Engineer: The target is a bacterial Smr domain-containing protein: MYAMINEIDLHGMTQIEAVEAFIQYYNRQVKNRDFSRIDVIHGYGSTGEGGALRLRIRSFLARHTDCLSFEPGESFRPGNPGQTLVFPSKALPDALDLLAEEILEYCATAKTLSKISGKFRRHGDVKIQASLKNLEKQGAITSFYKGQYRHYQASTASKH

The starting minibinder is: DPEFIRRLEEADFKYNRLLREEIAKHGPDAPETLKKKAEFIKQKPAEVKQIKKEHFEELKRQNQ

Predicted structure:
């Protein structure tokens, strides 16, 4: 049994960087069969960006409670609203799998490649196209042409 | 979507509460507690999957 605190400090990161850093940290622990509690430091505030990072992290956790459970830090005594306690059960999807989940949700109705690229532009076209190709290989998304534009539509809901 | 996130959180909090109640009643290592934990390990992912499926179907309806 490992006696040190499993802690990751995400404050000062962009929301995208923070989620990616958390997933890498989390999955490294789970891969090493360490399911100990993770104390996630994200900050908070009545104004400013600390509250936005907290919301982004907690919304992410809520979407993956099939892999973990969590408690807001303010639920304990003494409470700390600047942190969230995460209790792992199994590995999280990696960043490409998560992008795939978002693409499937967006493409619940048919979308052009242009709209998909615009919606997910922060990831870059290379990752978007790789994700779409993998989803087609899995049968999770289908594509078709309408005129000169390729459209994509999800075949099923996200598996995660 | 705040309602989707709320449903996911509610499911997680429900299972956390039910397990805590079982531990308080029988202890963390009792056969009854371990049986409930094994049941919850199967039940929570199924409930989460259903919540995600319902959300996906609602997104399809909103565009129709």
């Amino acid at each position: 049994m490992y006696a040190m605190i499993n802690e990751i400090d995400l404050h000062g990161m962009t929301q995208i960087e923070a989620v990616e850093a958390f997933i890498q940290y989390y999955n490294r622990q789970v891969k090493n069969r360490d399911f100990s509690r993770i104390d996630v430091i994200h900050g908070y505030g009545s104004t400013g960006e600390g509250g936005a990072l907290r919301l982004r992290i907690r919304s992410f956790l809520a979407r993956h409670t099939d892999c973990l459970s969590f408690e807001p830090g303010e639920s304990f005594r003494p409470g700390n609203p600047g942190q969230t306690l995460v209790f792992p059960s199994k590995a999280l999807p990696d960043a490409l799998d998560l992008l795939a989940e978002e693409i499937l949700e967006y493409c619940a109705t048919a979308k052009t490649l242009s709209k998909i690229s615009g919606k997910f532009r922060r990831h870059g076209d290379v990752k978007i196209q790789a994700s779409l190709k993998n989803l087609e290989k899995q049968g999770a998304i289908t594509s078709f042409y309408k005129g000169q534009y390729r459209h994509y539509q999800a075949s099923t809901a996200s598996k995660h | 979507d705040p309602e989707f996130i709320r449903r996911l959180e509610e499911a997680d909090f429900k299972y956390n509460r039910l397990l805590r109640e079982e531990i308080a009643k029988h202890g963390p290592d009792a056969p009854e507690t371990l049986k409930k934990k094994a049941e919850f390990i199967k039940q929570k992912p199924a409930e989460v999957k259903q919540i995600k499926k319902e959300h996906f179907e609602e997104l399809k309806r909103q565009n129709q």

All structures and outcomes here, whether gains, losses or ties, are computed rather than measured.

The binder's K60, in helix 2, rests against target A108. Would the K60→T variant be a stronger or a weaker candidate for binding?

Analyst: Much weaker, the prediction suggests, so the starting design remains our template. The variant has no reliable placement on the target. Threonine is less suited to a helix, which may contribute, but the A108 contact alone doesn't explain so large a drop.

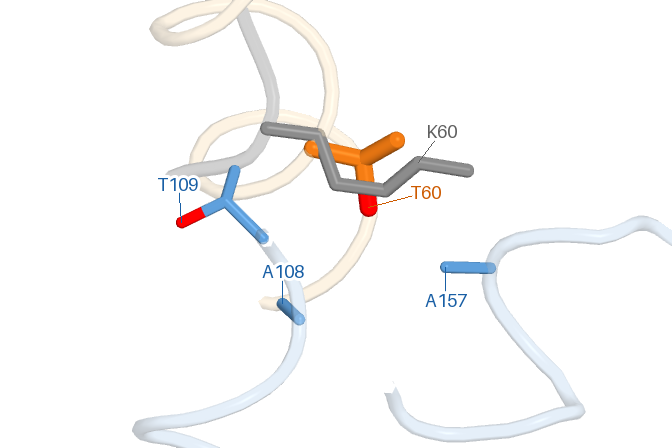
K60→T near target A108, T109 and A157, with the old side chain gray, the new one orange and target residues blue. Dashes in these pictures mark polar contacts in a single prediction; only those that persist from model to model count as bonds in the text.

Engineer: Binder P45, also in helix 2, only grazes target D66. Any binding penalty from P45→I?

Analyst: None; it's a predicted bonus, and this variant becomes the template. I45 packs against D66. The larger side chain probably covers more of that surface, and removing proline may also steady the helix.

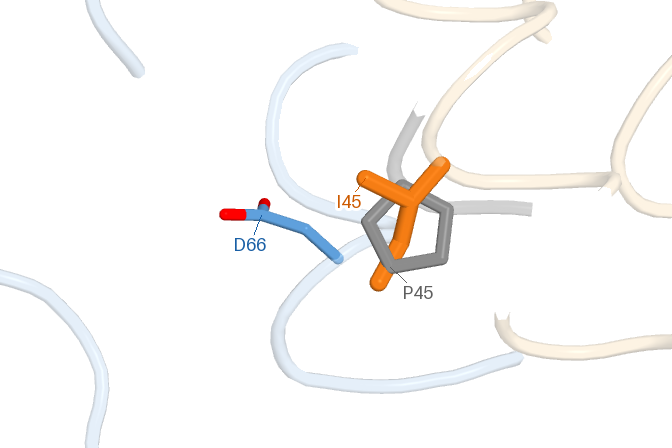
P45→I beside target D66.

Engineer: In this template, binder K60 still meets target A108. Could you give me your best estimate of whether K60→A strengthens, weakens or preserves binding?

Analyst: Weakens it greatly, by this estimate, so lysine stays. No dependable bound structure emerges. Alanine suits helices, so poor helix formation can't account for both replacements here, and the contacts leave the cause open.

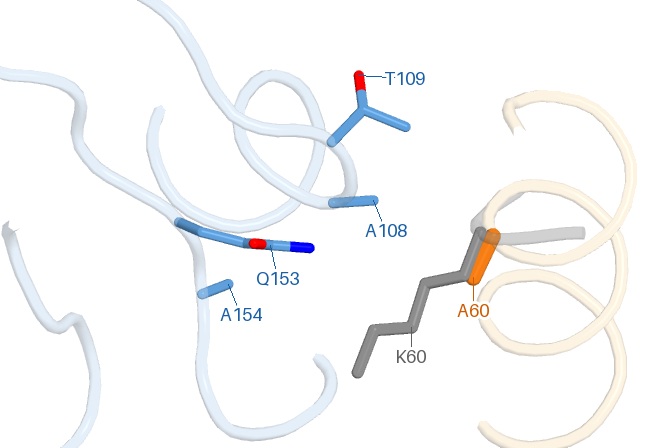
K60→A overlaid on the template's pose, with target A108, T109, Q153 and A154.

Engineer: K52, in the binder's second helix, hydrogen-bonds to the backbone of target R63 and H160. Would K52→L make a stronger or a weaker candidate?

Analyst: Far weaker, as modelled, and it isn't kept. The binder's position becomes uncertain. Lysine's amino group can donate hydrogen bonds to backbone carbonyls, whereas leucine's side chain cannot, so a bridge between two parts of the target is probably lost.

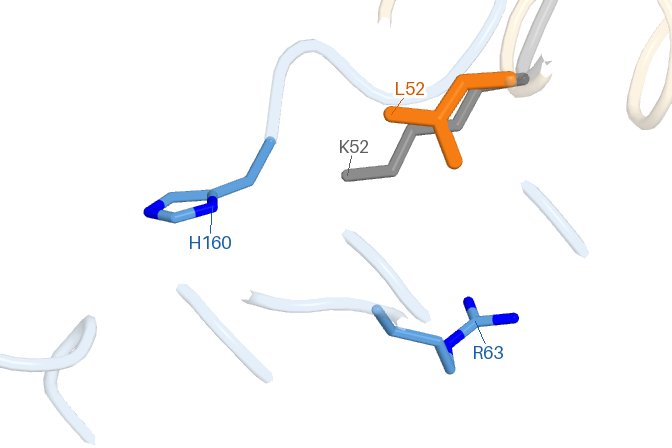
K52→L overlaid on the template's pose, with target R63 and H160.

Engineer: One turn along, binder F56 lies against target A108, A154, T156 and A157. Any binding penalty from F56→R?

Analyst: Yes, a large predicted penalty, so the template stands. There is no trustworthy complex to inspect. That alanine-rich patch is largely nonpolar, and it likely suits an aromatic ring much better than a flexible, charged arginine.

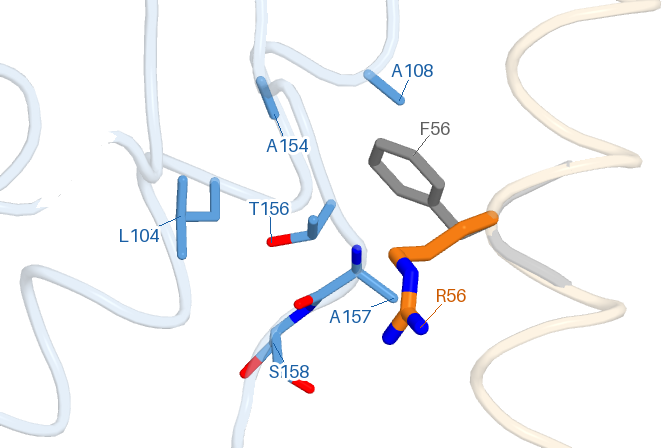
F56→R overlaid on the template's pose, with target residues including A108, A154, T156 and A157.

Engineer: In helix 1, binder R20 forms a salt bridge with target E71. Do you estimate that R20→K strengthens, weakens or preserves binding?

Analyst: Weakens it sharply, by this estimate, and arginine is retained. Although the charge is unchanged, the binder can't be placed with confidence. Arginine's longer reach and its ability to form paired hydrogen bonds with a carboxylate may be what matters.

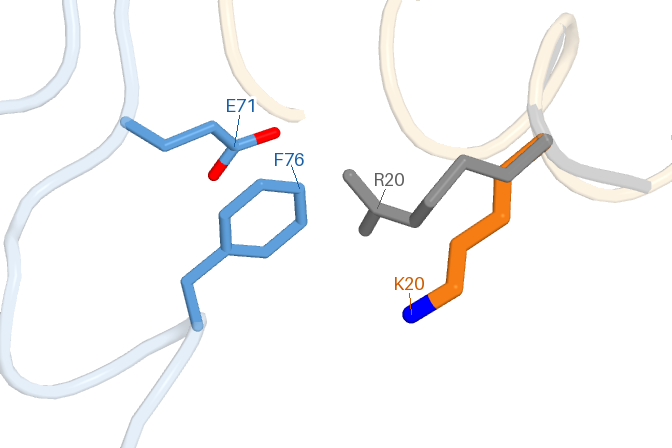
R20→K overlaid on the template's pose, with target E71 and F76.

Engineer: Binder F13, on the same helix, contacts target F70 and P72. Would the F13→N variant be stronger or weaker?

Analyst: Much weaker in the prediction, so it is set aside. No clear binding arrangement appears. Phenylalanine and proline offer nonpolar ring surfaces, which a small, polar asparagine would probably cover poorly.

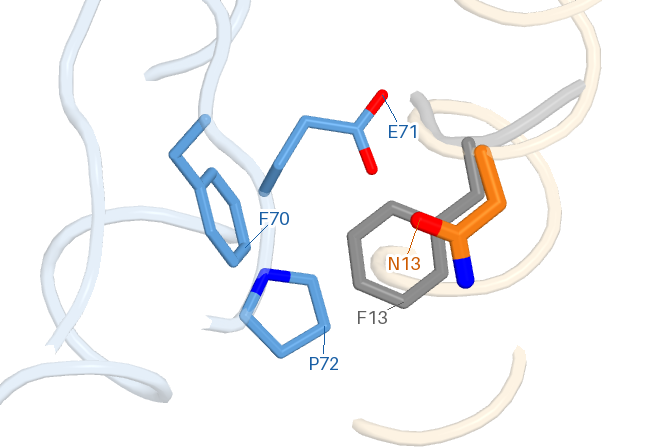
F13→N overlaid on the template's pose, with target F70, E71 and P72.

Engineer: Next door, binder D12 touches target T65, S69 and F70, and hydrogen-bonds to the F70 backbone. Any binding penalty from D12→N?

Analyst: None; it's a large predicted bonus, and the template now carries P45→I + D12→N. N12 keeps the backbone bond and the packing with T65 and F70. The S69 contact goes, as does the one between binder I5 and target S59. Since no contact is added, the benefit may come from shedding a negative charge near target E71 while keeping a similar shape that can still hydrogen-bond.

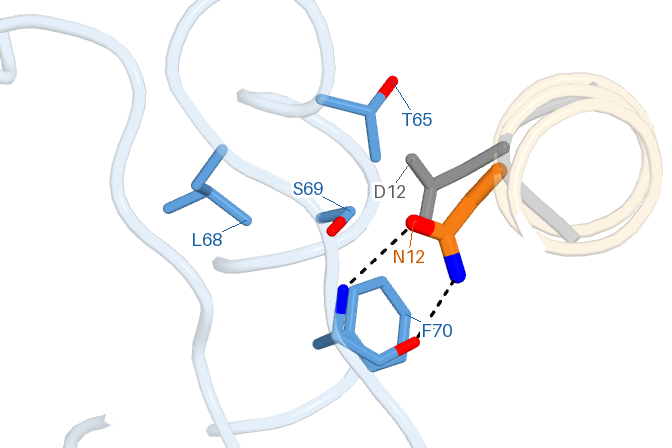
D12→N among target T65, L68, S69 and F70.

Engineer: With N12 in place, binder K60 still leans on target A108. What is your estimate for K60→A now: does it strengthen, weaken or preserve binding?

Analyst: Roughly preserves it, by this estimate, and the template keeps K60. A60 still reaches A108, though binder K52 loses its bond to target H160 and binder F56 loses touch with target A157. The same replacement was very costly before D12→N, so a better anchored helix 1 may let the design tolerate changes elsewhere.

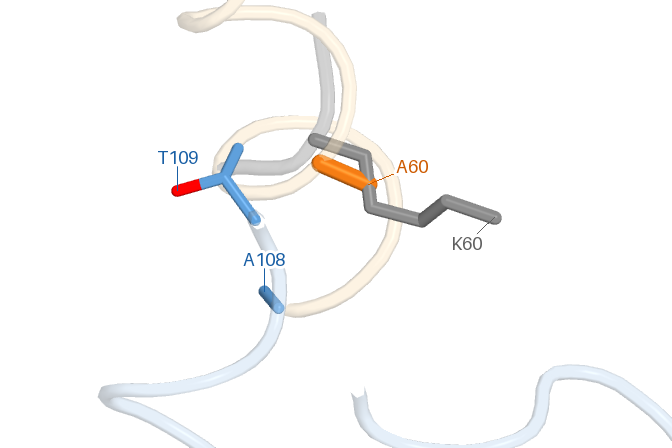
K60→A beside target A108 and T109.

Engineer: Binder F13, in helix 1, now rests only on target P72. Would F13→V give a stronger or a weaker candidate?

Analyst: Weaker, according to the prediction, so phenylalanine stays. V13 makes no consistent contact with the target. Valine is nonpolar but probably too short to reach P72. Together with the asparagine variant, this suggests that size matters here.

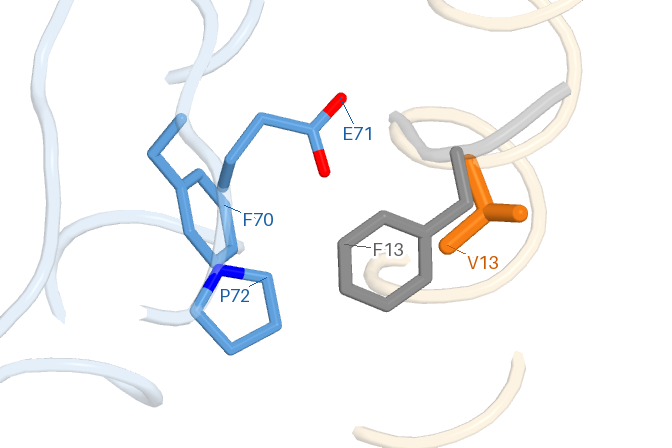
F13→V near target F70, E71 and P72.

Engineer: N16, in the binder's first helix, hydrogen-bonds to the target's F70 backbone and to E71, which it also packs against. Any binding penalty from N16→E?

Analyst: Yes, a heavy computed penalty, and the template is unchanged. E16 trades those interactions for packing and a hydrogen bond with target S69, and its negative charge sits close to E71. Repulsion, along with the loss of asparagine's hydrogen-bond donor, likely outweighs the new bond.

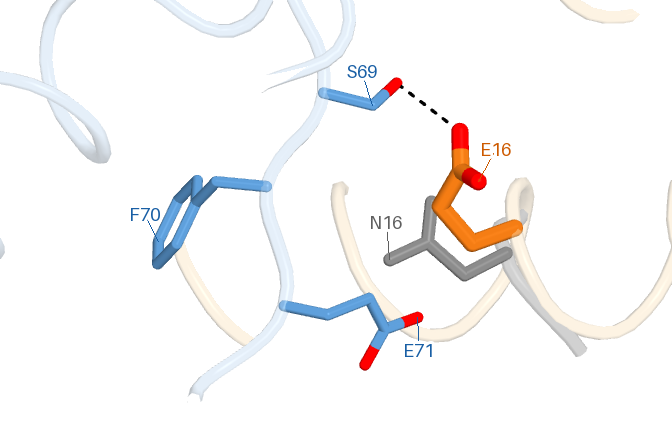
N16→E beside target S69, F70 and E71.

Engineer: Binder E9, earlier in that helix, just brushes target A62 and F70. Would you expect E9→V to strengthen, weaken or preserve binding?

Analyst: Weaken it greatly, by this estimate, so E9 remains. The variant has no reliable bound position, which such faint contacts don't explain. Valine's lower preference for helices is one possible cause.

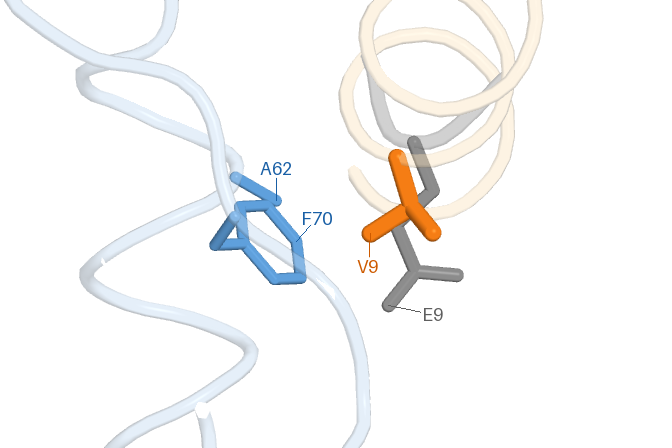
E9→V overlaid on the template's pose, with target A62 and F70.

Engineer: Back in helix 2, binder F56 covers target A108, A154, T156 and A157. Would F56→V be a stronger or a weaker candidate?

Analyst: Weaker, as predicted, and it isn't carried forward. V56 has no lasting contact with the target. Binder K52 also loses its bond to the target's H160 backbone, and binder K60 leaves target A108. The large ring probably fills this patch and helps seat its neighbours.

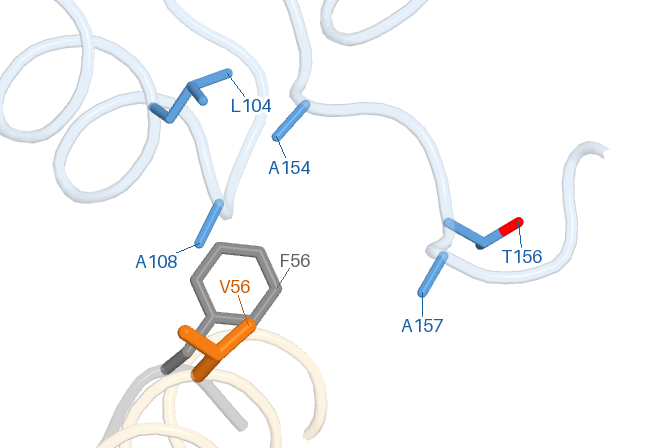
F56→V facing target L104, A108, A154, T156 and A157.

Engineer: Binder F4, near the start of helix 1, makes only glancing contact with target R63 and E105. Any binding penalty from F4→Y?

Analyst: None predicted, and no bonus either, so the template keeps F4. Y4 skims the same residues, and binder I5 regains its contact with target S59. The added hydroxyl seems to matter little at this edge of the interface.

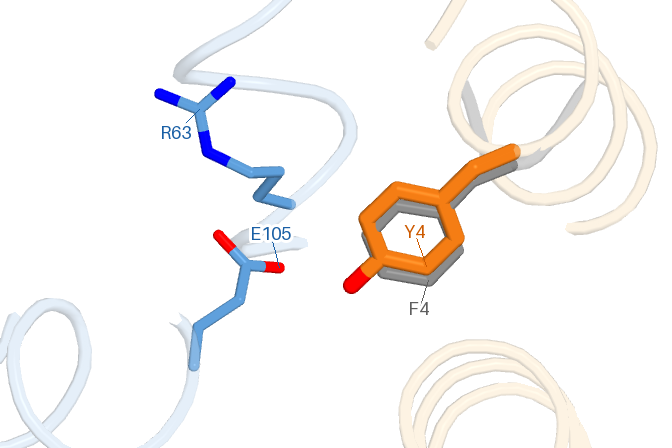
F4→Y near target R63 and E105.

Engineer: A turn further on, binder L8 sits against target A62 and R63. What is your best estimate for L8→A: stronger, weaker or preserved binding?

Analyst: Weaker, by this estimate, and leucine stays. A8 touches only A62, and binder K52 loses its bond to the R63 backbone. Binder N12 swaps packing against target T65 for a hydrogen bond, and binder K44 gains a bond to T65 too. Those additions apparently don't make up for the losses around R63.

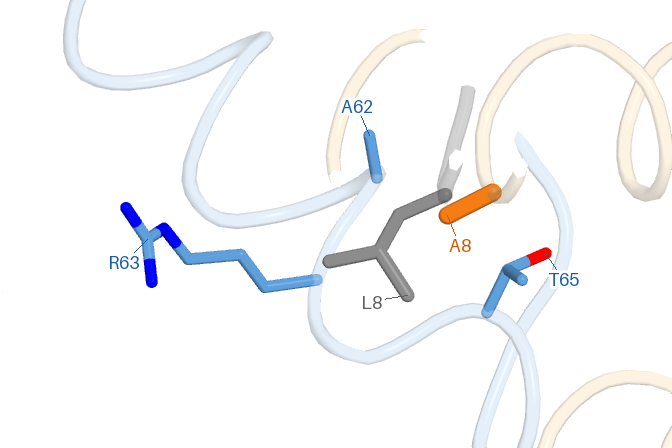
L8→A beside target A62, R63 and T65.

Engineer: Starting again from binder L8 against target A62 and R63, any binding penalty from L8→E?

Analyst: Yes, a severe one in the prediction, so it is dropped. No convincing complex forms. A nearby arginine doesn't guarantee a salt bridge: leucine probably uses A62 and the nonpolar stem of R63, where partly burying a carboxylate would be costly.

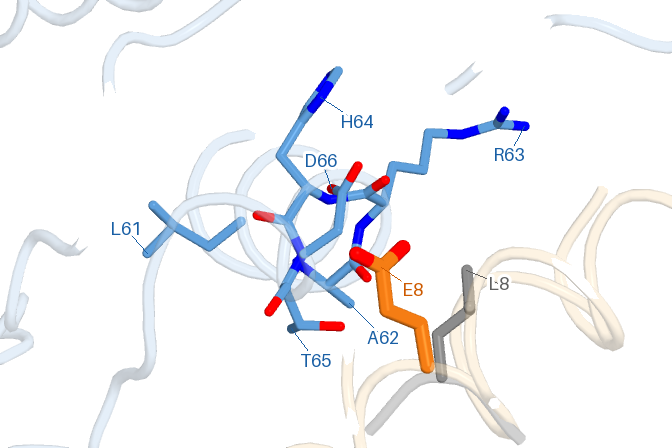
L8→E overlaid on the template's pose, with target residues including A62, R63, T65 and D66.

Engineer: At that same contact with target A62 and R63, would the binder's L8→I variant be stronger or weaker?

Analyst: Far weaker, as computed, and L8 is retained. The binder's placement is unresolved, so contacts offer no explanation. Isoleucine matches leucine in size but branches closer to the backbone, which may spoil the fit or strain the helix.

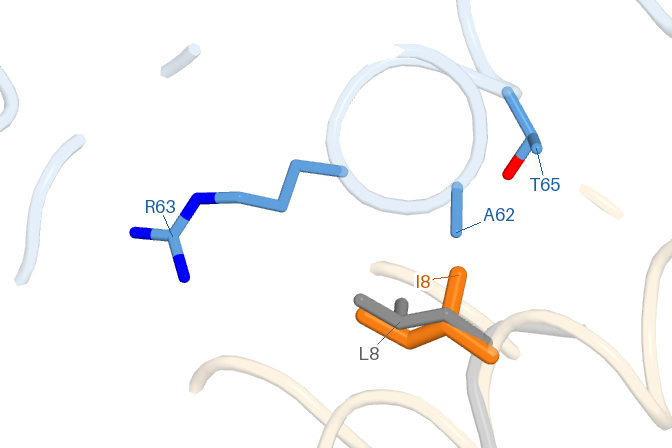
L8→I near target A62, R63 and T65.

Engineer: Binder N12, in helix 1, packs against target T65 and F70 and hydrogen-bonds to the F70 backbone. Do you estimate that N12→L strengthens, weakens or preserves binding?

Analyst: Weakens it greatly, by this estimate, so asparagine stays. The variant finds no dependable position on the target. Leucine is roughly similar in shape, but its side chain can't make the backbone bond that both aspartate and asparagine make, which likely explains the loss.

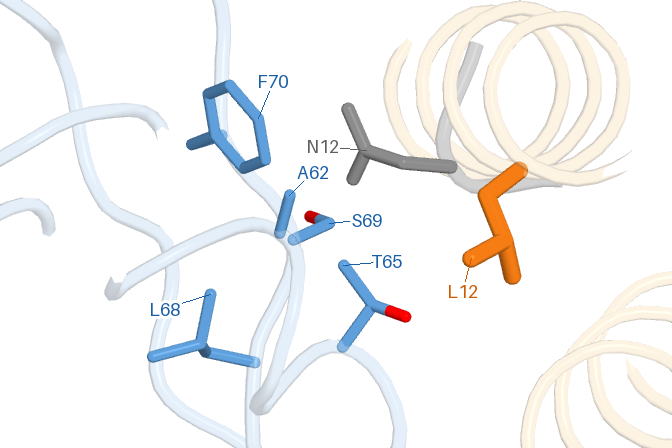
N12→L overlaid on the template's pose, with target residues including T65, S69 and F70.

Engineer: Which design is best overall?

Analyst: The P45→I + D12→N variant, which is predicted to be far better than the start and has a confidently modelled interface. Its sequence is: DPEFIRRLEEANFKYNRLLREEIAKHGPDAPETLKKKAEFIKQKIAEVKQIKKEHFEELKRQNQ

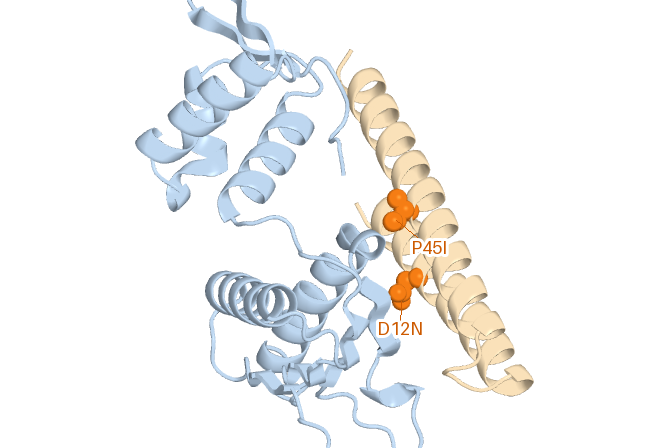
The whole final complex, with the target pale blue, the binder pale orange and the side chains from P45→I + D12→N as orange spheres.

Engineer: What does this target want from a binder?

Analyst: On binder helix 1, the predictions favor neutral amides at 12 and 16 to hydrogen-bond with the target's F70 backbone, and arginine at 20 to pair with target E71. They also favor leucine at 8 against target A62 and R63, and a large ring at 13 against target P72.

On helix 2, they favor isoleucine at 45 against target D66, lysine at 52 to reach the backbone of target R63 and H160, and phenylalanine at 56 over the patch around target A108 and A154. Binder I5, K44, H55, L59 and N63 also make modelled contacts, but no variant tests them. Binder position 4 accepts tyrosine, while 60 accepts alanine only in the template containing N12.

The predictions argue against negative charge at binder positions 8, 12 and 16, smaller side chains at 13 and 56, arginine at 56, valine at 9, and leucine in place of the hydrogen-bonding residues at 12 and 52. Even R20→K and L8→I are predicted to cost a great deal, so this target appears to select for side-chain shape as well as chemical class.